Side-chain swaps in a nanobody against a GIY-YIG nuclease family protein

The target, a GIY-YIG nuclease family protein from a Gammaproteobacteria bacterium: MDAGTVANTVNWGVHAFYVLSMEADWNDEPGVYIFAGIQADALWHAYYVGSTESFKARLQDHEHWLPACRLGASHVHALVVPLQAEREQIEQELIATYRPYLNTQPGWSAPVSTE

The starting nanobody: QVQLVESGGGLVQAGDSLRLSCAASGRTFGNLFIGWFRQALGKEREFVAVIEWNGDFTYYTDSVKGRFTISRDNAKNTVYLQMNSLKPEDTAVYYCARFVPLPSPDGSYLDDNTYWGQGTQVTVSS

Here is the predicted structure of the unmutated complex.
Amino acid sequence: MDAGTVANTVNWGVHAFYVLSMEADWNDEPGVYIFAGIQADALWHAYYVGSTESFKARLQDHEHWLPACRLGASHVHALVVPLQAEREQIEQELIATYRPYLNTQPGWSAPVSTE
Amino acid sequence: QVQLVESGGGLVQAGDSLRLSCAASGRTFGNLFIGWFRQALGKEREFVAVIEWNGDFTYYTDSVKGRFTISRDNAKNTVYLQMNSLKPEDTAVYYCARFVPLPSPDGSYLDDNTYWGQGTQVTVSS
Repeated sequence: MDAGTVANTVNWGVHAFYVLSMEADWNDEPGVYIFAGIQADALWHAYYVGSTESFKARLQDHEHWLPACRLGASHVHALVVPLQAEREQIEQELIATYRPYLNTQPGWSAPVSTE
Repeated sequence: QVQLVESGGGLVQAGDSLRLSCAASGRTFGNLFIGWFRQALGKEREFVAVIEWNGDFTYYTDSVKGRFTISRDNAKNTVYLQMNSLKPEDTAVYYCARFVPLPSPDGSYLDDNTYWGQGTQVTVSS
């Protein structure tokens, strides 16, 4: 590992997420993830936010990844959050704040209305 | 402490090519994204292209896709912008920048966390 490189993080709200690729060697850590991409404004745009008990299990074949890529996603931003209540709260906070398109699909329940 | 020096600008004719260089001195590119921005007279600075320093990601604004190529040489701490099929609309001062992109709509690449070079003029005559 070239562990001497500076960790690559981006703050979504108050939370620092690691910027990784979908092809990262995901492990069984629980947490929150964001499918994100850079657009012509040179900013990160979120296309999907989710949470999981295991990145490895969830990200192997995620049904929203290809739709997110068609919208512009290129990276997965991830934050390890061991406590389930906390990762659900962070997920809901980020969906309400950033309004990712794929979290408004039929069958998804929006948290508090913020649009 | 971090200096970014652009070079390679000049006056060319439409259809010509130029290669811009952005060299860092005093530090390596230790963080994530190096990009090119440009500002034409009377216009706002606009994003052109970005490259991920420690990854394979590149992204281009629509008006330059297929004509411009961003690349890097990590051993020389240098990022390049190869500009082919230049048009008069490409006339601008081109700036190299090191930045960490922020989430939309939280931030701007024009804040204090962005390190800019002094710019190099590209002029494309019709």

Residues are numbered sequentially along each chain, not by an antibody scheme. Nothing here has been made or assayed, so all structures and binding effects are predictions.

The site centers on target residues Ile38 to His45, mostly in strands and a connecting loop. The binder's CDR3 hydrogen-bonds to the backbone of target Trp44 and reaches Val10, Trp12 and the helical Tyr98. Binder Phe33 in CDR1 lies against Ile38 and Trp44, CDR2 meets Ile38, Gln39, Ser74 and His75, and framework Phe37 and Phe47 cover Ala42. Each design swaps binder residues in the current lead, initially the starting nanobody, and is compared with it.

The first design is E52Y, and predicted affinity falls. Binder Glu52 in CDR2 rests against target His75 and hydrogen-bonds to it. Tyrosine touches target Asn8 instead, while binder Phe57 loses Ser74 and binder Tyr59 gains Ile38. A carboxylate is a good partner for histidine, and the new contacts apparently do not replace that pairing.

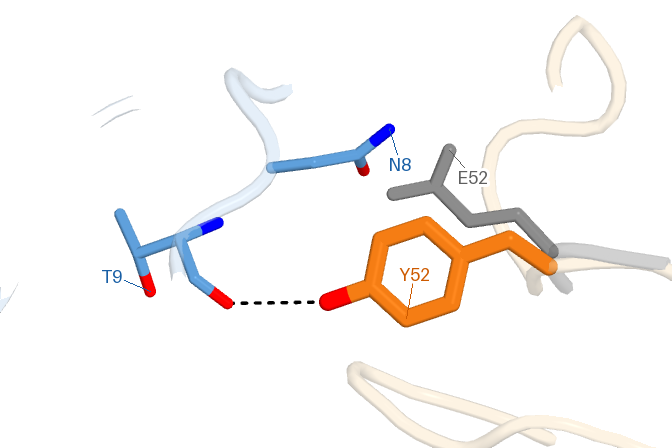
E52Y near target Asn8 and Thr9, with the old binder laid onto the new pose, the old side chain gray, the new one orange and target residues blue. Here and below, any dashes link polar atoms that lie close in one sampled model; the text counts only contacts that most of the models share.

With E52L/P101V/S104N, predicted affinity falls sharply, and the binder cannot be placed reliably. Leucine cannot keep the hydrogen bond to target His75. In CDR3, the replaced Pro101 lay against target Ile38 and Trp44, and Ser104 against Leu43 and His45. Any of the three swaps could be responsible.

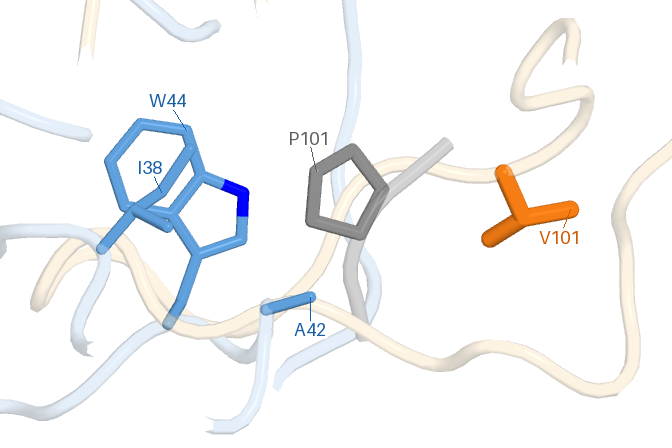
P101V with target Ile38, Ala42 and Trp44, the variant laid onto the earlier design's pose.

P103K/D106S/S108G, all in CDR3, also brings a steep fall in predicted affinity and leaves the binding position uncertain. In the lead, Pro103 nestles among target Val10, Trp12 and Tyr98, Asp106 hydrogen-bonds to Tyr98, and Ser108 only grazes Leu43. A charged lysine seems ill suited to those hydrophobic neighbors, though its effect is not isolated.

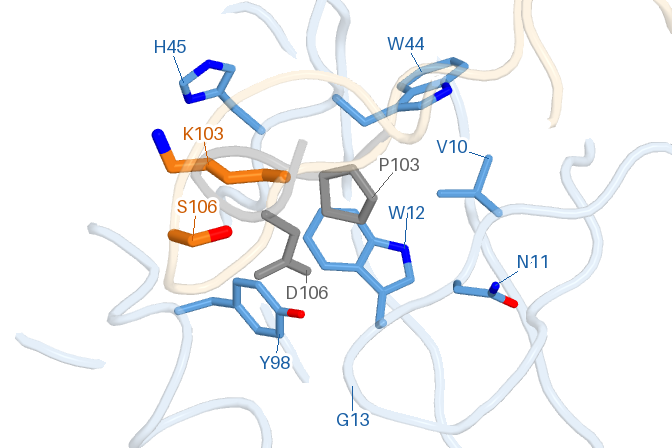
P103K and D106S with target Val10, Trp12, Trp44 and Tyr98.

L32P leaves predicted affinity about the same. Neither leucine nor proline holds a lasting target contact at this CDR1 position. Binder Glu52 fits less closely against His75 but keeps its hydrogen bond. The swap is not carried forward.

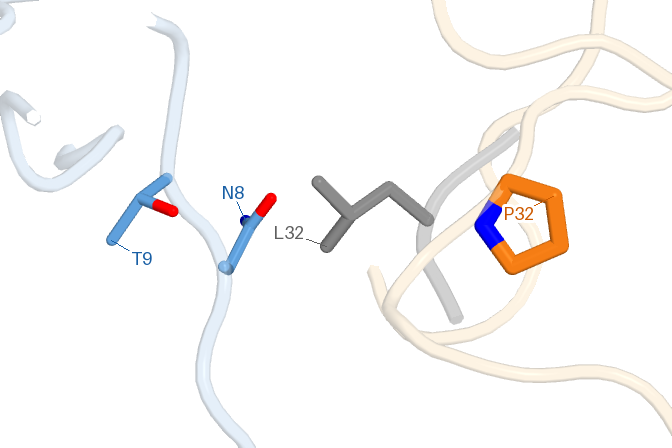
L32P near target Asn8 and Thr9.

L102Y likewise makes little difference to predicted affinity. This CDR3 residue bonds to target Trp44 backbone to backbone, which tyrosine can do as well as leucine. Binder Tyr109 picks up a contact with target Asp41, but the lead stays as it is.

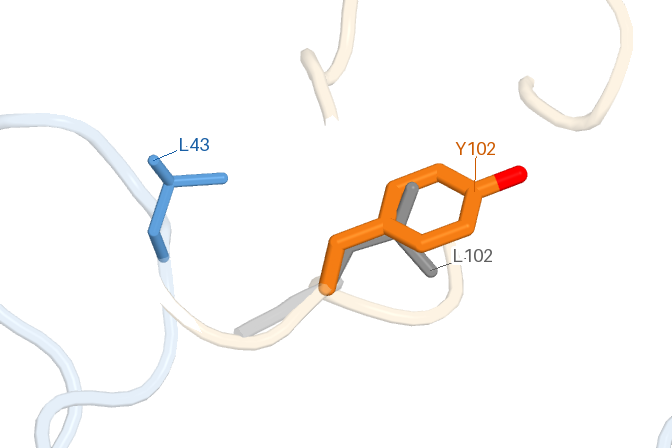
L102Y beside target Leu43.

Predicted affinity falls a long way with P103L. The proline's contacts with target Val10, Trp12 and Tyr98 give way to a complex too uncertain to interpret. Leucine is hydrophobic too, so that property alone is not enough. Proline's compact ring, or its restraint on the CDR3 backbone, probably matters.

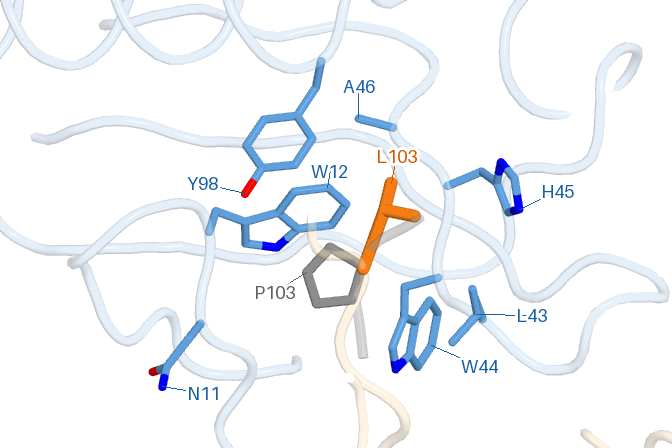
P103L with target Asn11, Trp12, Trp44 and Tyr98.

S104M lowers predicted affinity. Like serine, methionine touches target Leu43 and His45 and keeps the backbone hydrogen bond to Trp44. The backbone of binder Asn31 even gains a bond to target Asn8, so the contacts do not explain the fall.

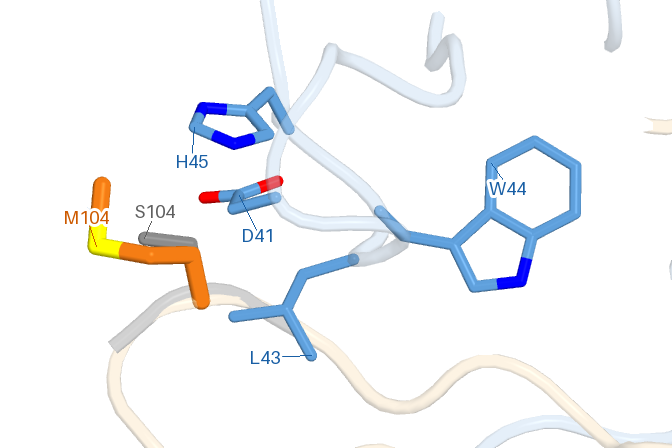
S104M with target Asp41, Leu43, Trp44 and His45.

For S104Q, predicted affinity again falls, with the same contacts as methionine gave, including the extra one from Asn31. One side chain is polar and the other nonpolar, but both are long and flexible. The cost of holding them still is a possible explanation.

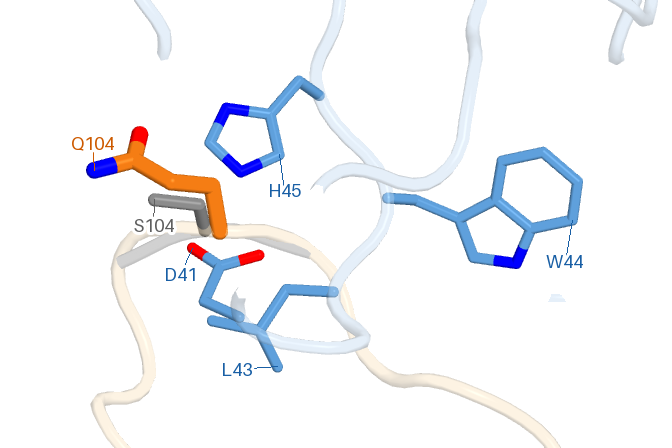
S104Q with target Asp41, Leu43, Trp44 and His45.

P103T produces a large fall in predicted affinity. Threonine is close to proline in size, yet it keeps only target Trp12 and loses Val10 and Tyr98. Binder Asp106 also loses its hold on Tyr98, hydrogen bond included. This suggests that the proline both fills its own niche and positions the loop beyond it.

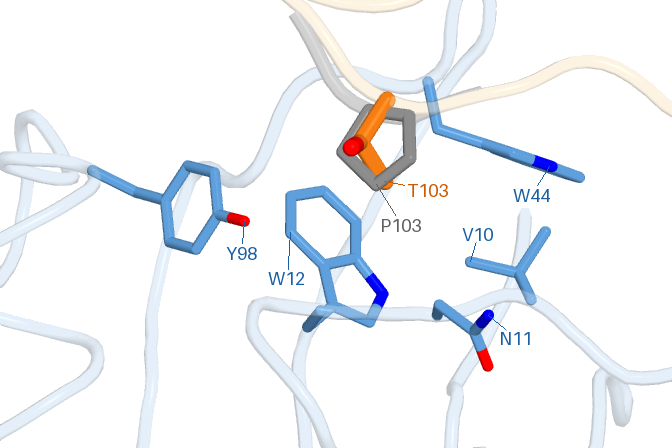
P103T with target Val10, Trp12, Trp44 and Tyr98.

Under F33V, predicted affinity falls. The binder's phenylalanine spans target Ile38 and Trp44, whereas valine only brushes Ile38. The smaller side chain probably leaves this hydrophobic patch poorly covered.

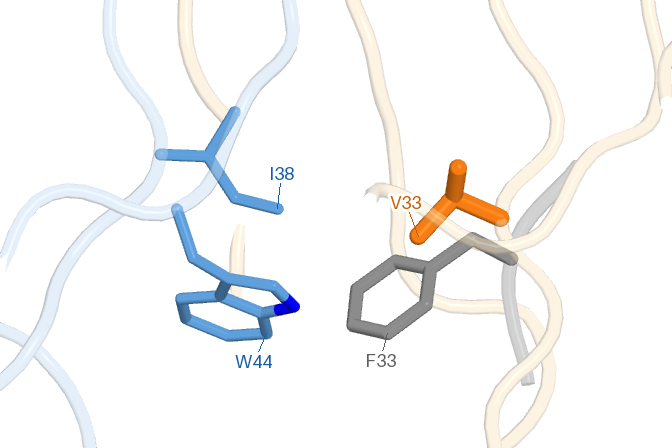
F33V with target Ile38 and Trp44.

G30N/L102R/S104Y raises predicted affinity and becomes the current lead. In CDR1, Gly30 grazed target Val6, and asparagine has no settled partner in this model. Arg102 and Tyr104 preserve the backbone bonds to target Trp44, and Tyr104 lies against Leu43 and His45 as serine did. A flat, fairly rigid ring may suit that surface better than methionine or glutamine. The contact partners hardly change, however, and no single swap can take the credit.

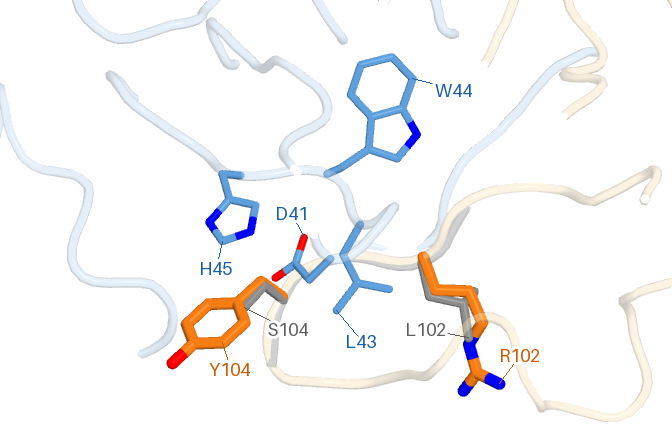
S104Y and L102R with target Asp41, Leu43, Trp44 and His45.

With Y59D, predicted affinity falls. The CDR2 tyrosine rests on target Gln39, while aspartate loses that contact and just skims Ile38. A short, charged side chain probably cannot supply the broad surface that the ring offers.

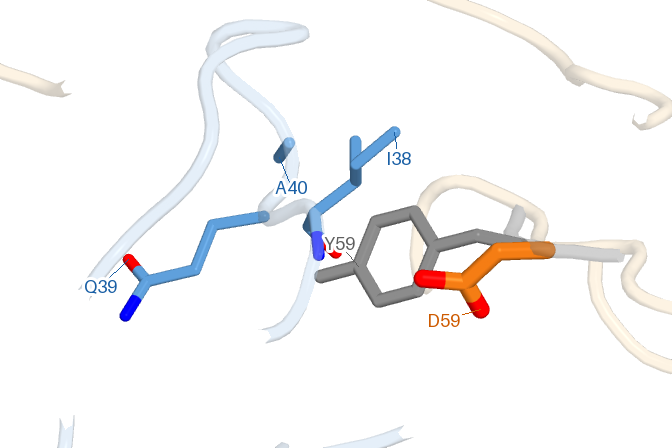
Y59D with target Ile38, Gln39 and Ala40.

L32P is tried again in the new background, and predicted affinity rises. Leucine had no stable contact, but proline now sits against target Asn8, which binder Asn31 gives up. Binder Pro103 also gains target Asn11. Proline may favor a useful CDR1 shape in this setting, and a swap that was neutral earlier joins the current lead.

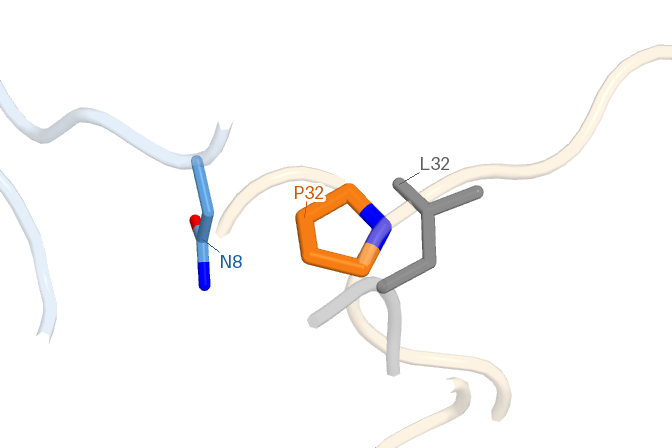
L32P beside target Asn8.

Predicted affinity falls steeply with T28V/F33L/W53R. Position 28 in CDR1 and position 53 in CDR2 hold no persistent target contact before or after. Leu33 keeps target Ile38 but loses Trp44, and the backbone of binder Pro101 loses its hydrogen bond to Trp44. This echoes F33V, although the other two swaps may contribute.

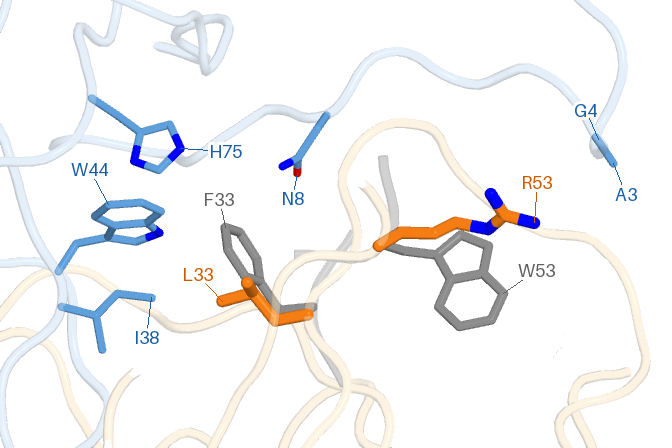
F33L and W53R with target Ala3, Asn8, Ile38, Trp44 and His75.

N30G/R102Y/P103T causes another large fall in predicted affinity, and no dependable complex emerges. In the lead, Asn30 lightly touches target Val6, Arg102 bonds to the Trp44 backbone, and Pro103 contacts Val10, Asn11, Trp12 and Tyr98. P103T is the likeliest cause, since it was costly alone while tyrosine at 102 was tolerated, both in the starting background.

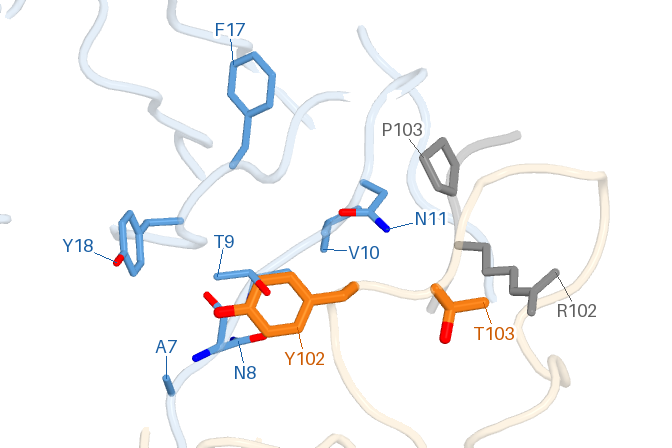
P103T and R102Y near target Asn8, Thr9, Val10 and Asn11, the variant laid onto the earlier design's pose.

E52H sends predicted affinity far down. Histidine loses the glutamate's hydrogen bond to target His75 and finds no lasting replacement. The binder shifts, with its Pro101 no longer resting on target Trp44 and its Tyr109 leaving Ala42. Tyrosine and histidine can both form hydrogen bonds, so glutamate's charge or geometry seems to be what suits this spot.

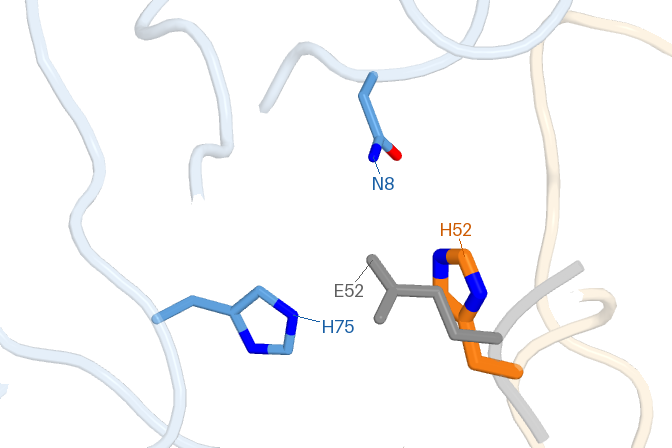
E52H with target Asn8 and His75.

With V100Q, predicted affinity rises, and the design becomes the current lead. The CDR3 valine made only slight contact with target Thr9. Glutamine hydrogen-bonds to Asn8, Trp44 and the Thr9 backbone, and lies against Val10. Its longer reach and its amide, which both donates and accepts hydrogen bonds, plausibly tie the target's N-terminal stretch to the central site. In CDR1, Thr28 now bonds to target Gly4 and Thr5, and Asn30 to Thr5 and Thr9, while binder Pro103 loses Asn11.

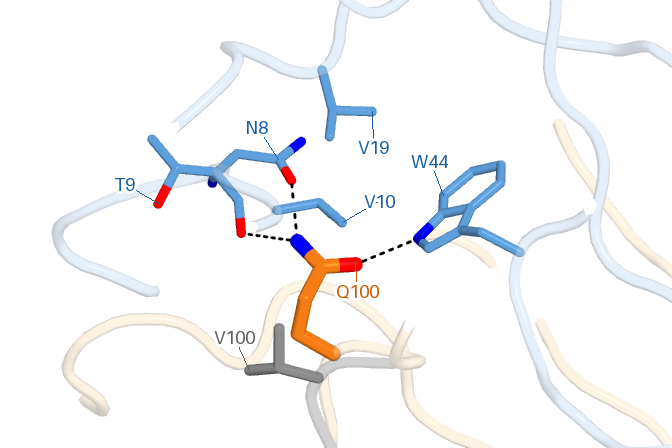
V100Q with target Asn8, Thr9, Val10, Val19 and Trp44.

N30G/R102Q/P103T lowers predicted affinity greatly. Glycine gives up the asparagine's bonds to target Thr5 and Thr9 and only brushes Ala7, and binder Thr28 loses its bonds to Gly4 and Thr5. Gln102 keeps the Trp44 backbone bond. Thr103 still touches target Trp12 and Tyr98 and adds hydrogen bonds to Tyr98 and the Asn11 backbone, but it loses Val10. The new bonds evidently do not offset the losses, which may stem from CDR1, CDR3 or both.

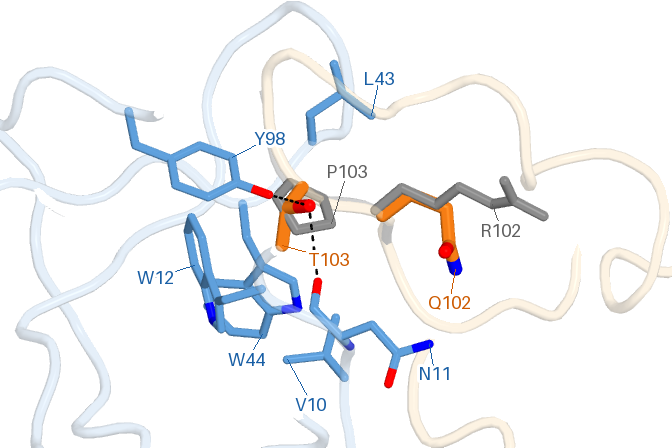
P103T and R102Q with target Val10, Asn11, Trp12, Trp44 and Tyr98.

The best design overall carries G30N/L32P/V100Q/L102R/S104Y: QVQLVESGGGLVQAGDSLRLSCAASGRTFNNPFIGWFRQALGKEREFVAVIEWNGDFTYYTDSVKGRFTISRDNAKNTVYLQMNSLKPEDTAVYYCARFQPRPYPDGSYLDDNTYWGQGTQVTVSS

Its predicted affinity is far above that of the starting nanobody, and its interface is modelled with confidence. It keeps the central contacts, while binder Arg27 to Asn31 run along the target's N-terminal loop, held largely by hydrogen bonds involving the backbone.

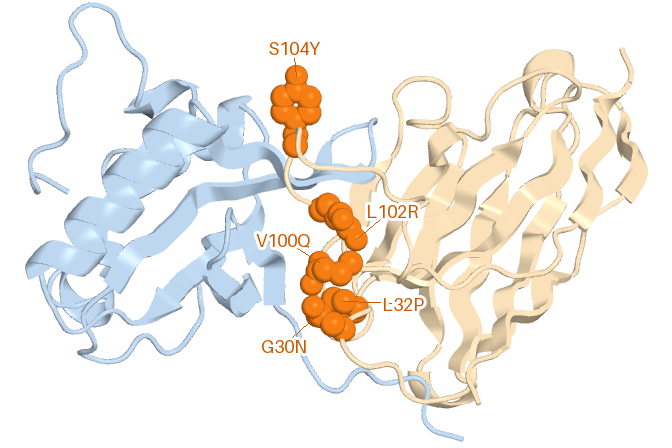
The whole final complex, with the target pale blue, the binder pale orange and the side chains that differ from the start as orange spheres.

For this target, the predictions favor a binder that keeps Pro103 against target Val10, Trp12 and Tyr98, a large aromatic side chain at 33 over Ile38 and Trp44, glutamate at 52 facing His75, and tyrosine at 59 on Gln39. They also favor glutamine at 100, reaching the polar groups of target Asn8, Thr9 and Trp44, and proline at 32 once G30N/L102R/S104Y is present. Those three swaps are supported as a group, with Asn30 eventually bonding to the N-terminal stretch and Tyr104 covering Leu43 and His45. Position 102 works through its backbone and appears tolerant of different side chains. Binder Pro101 and Asp106 contact target Trp44 and Tyr98 respectively and seem worth keeping, though neither was swapped alone. The predictions argue against replacing Pro103, shrinking Phe33, putting tyrosine or histidine at 52, aspartate at 59, or flexible methionine or glutamine at 104.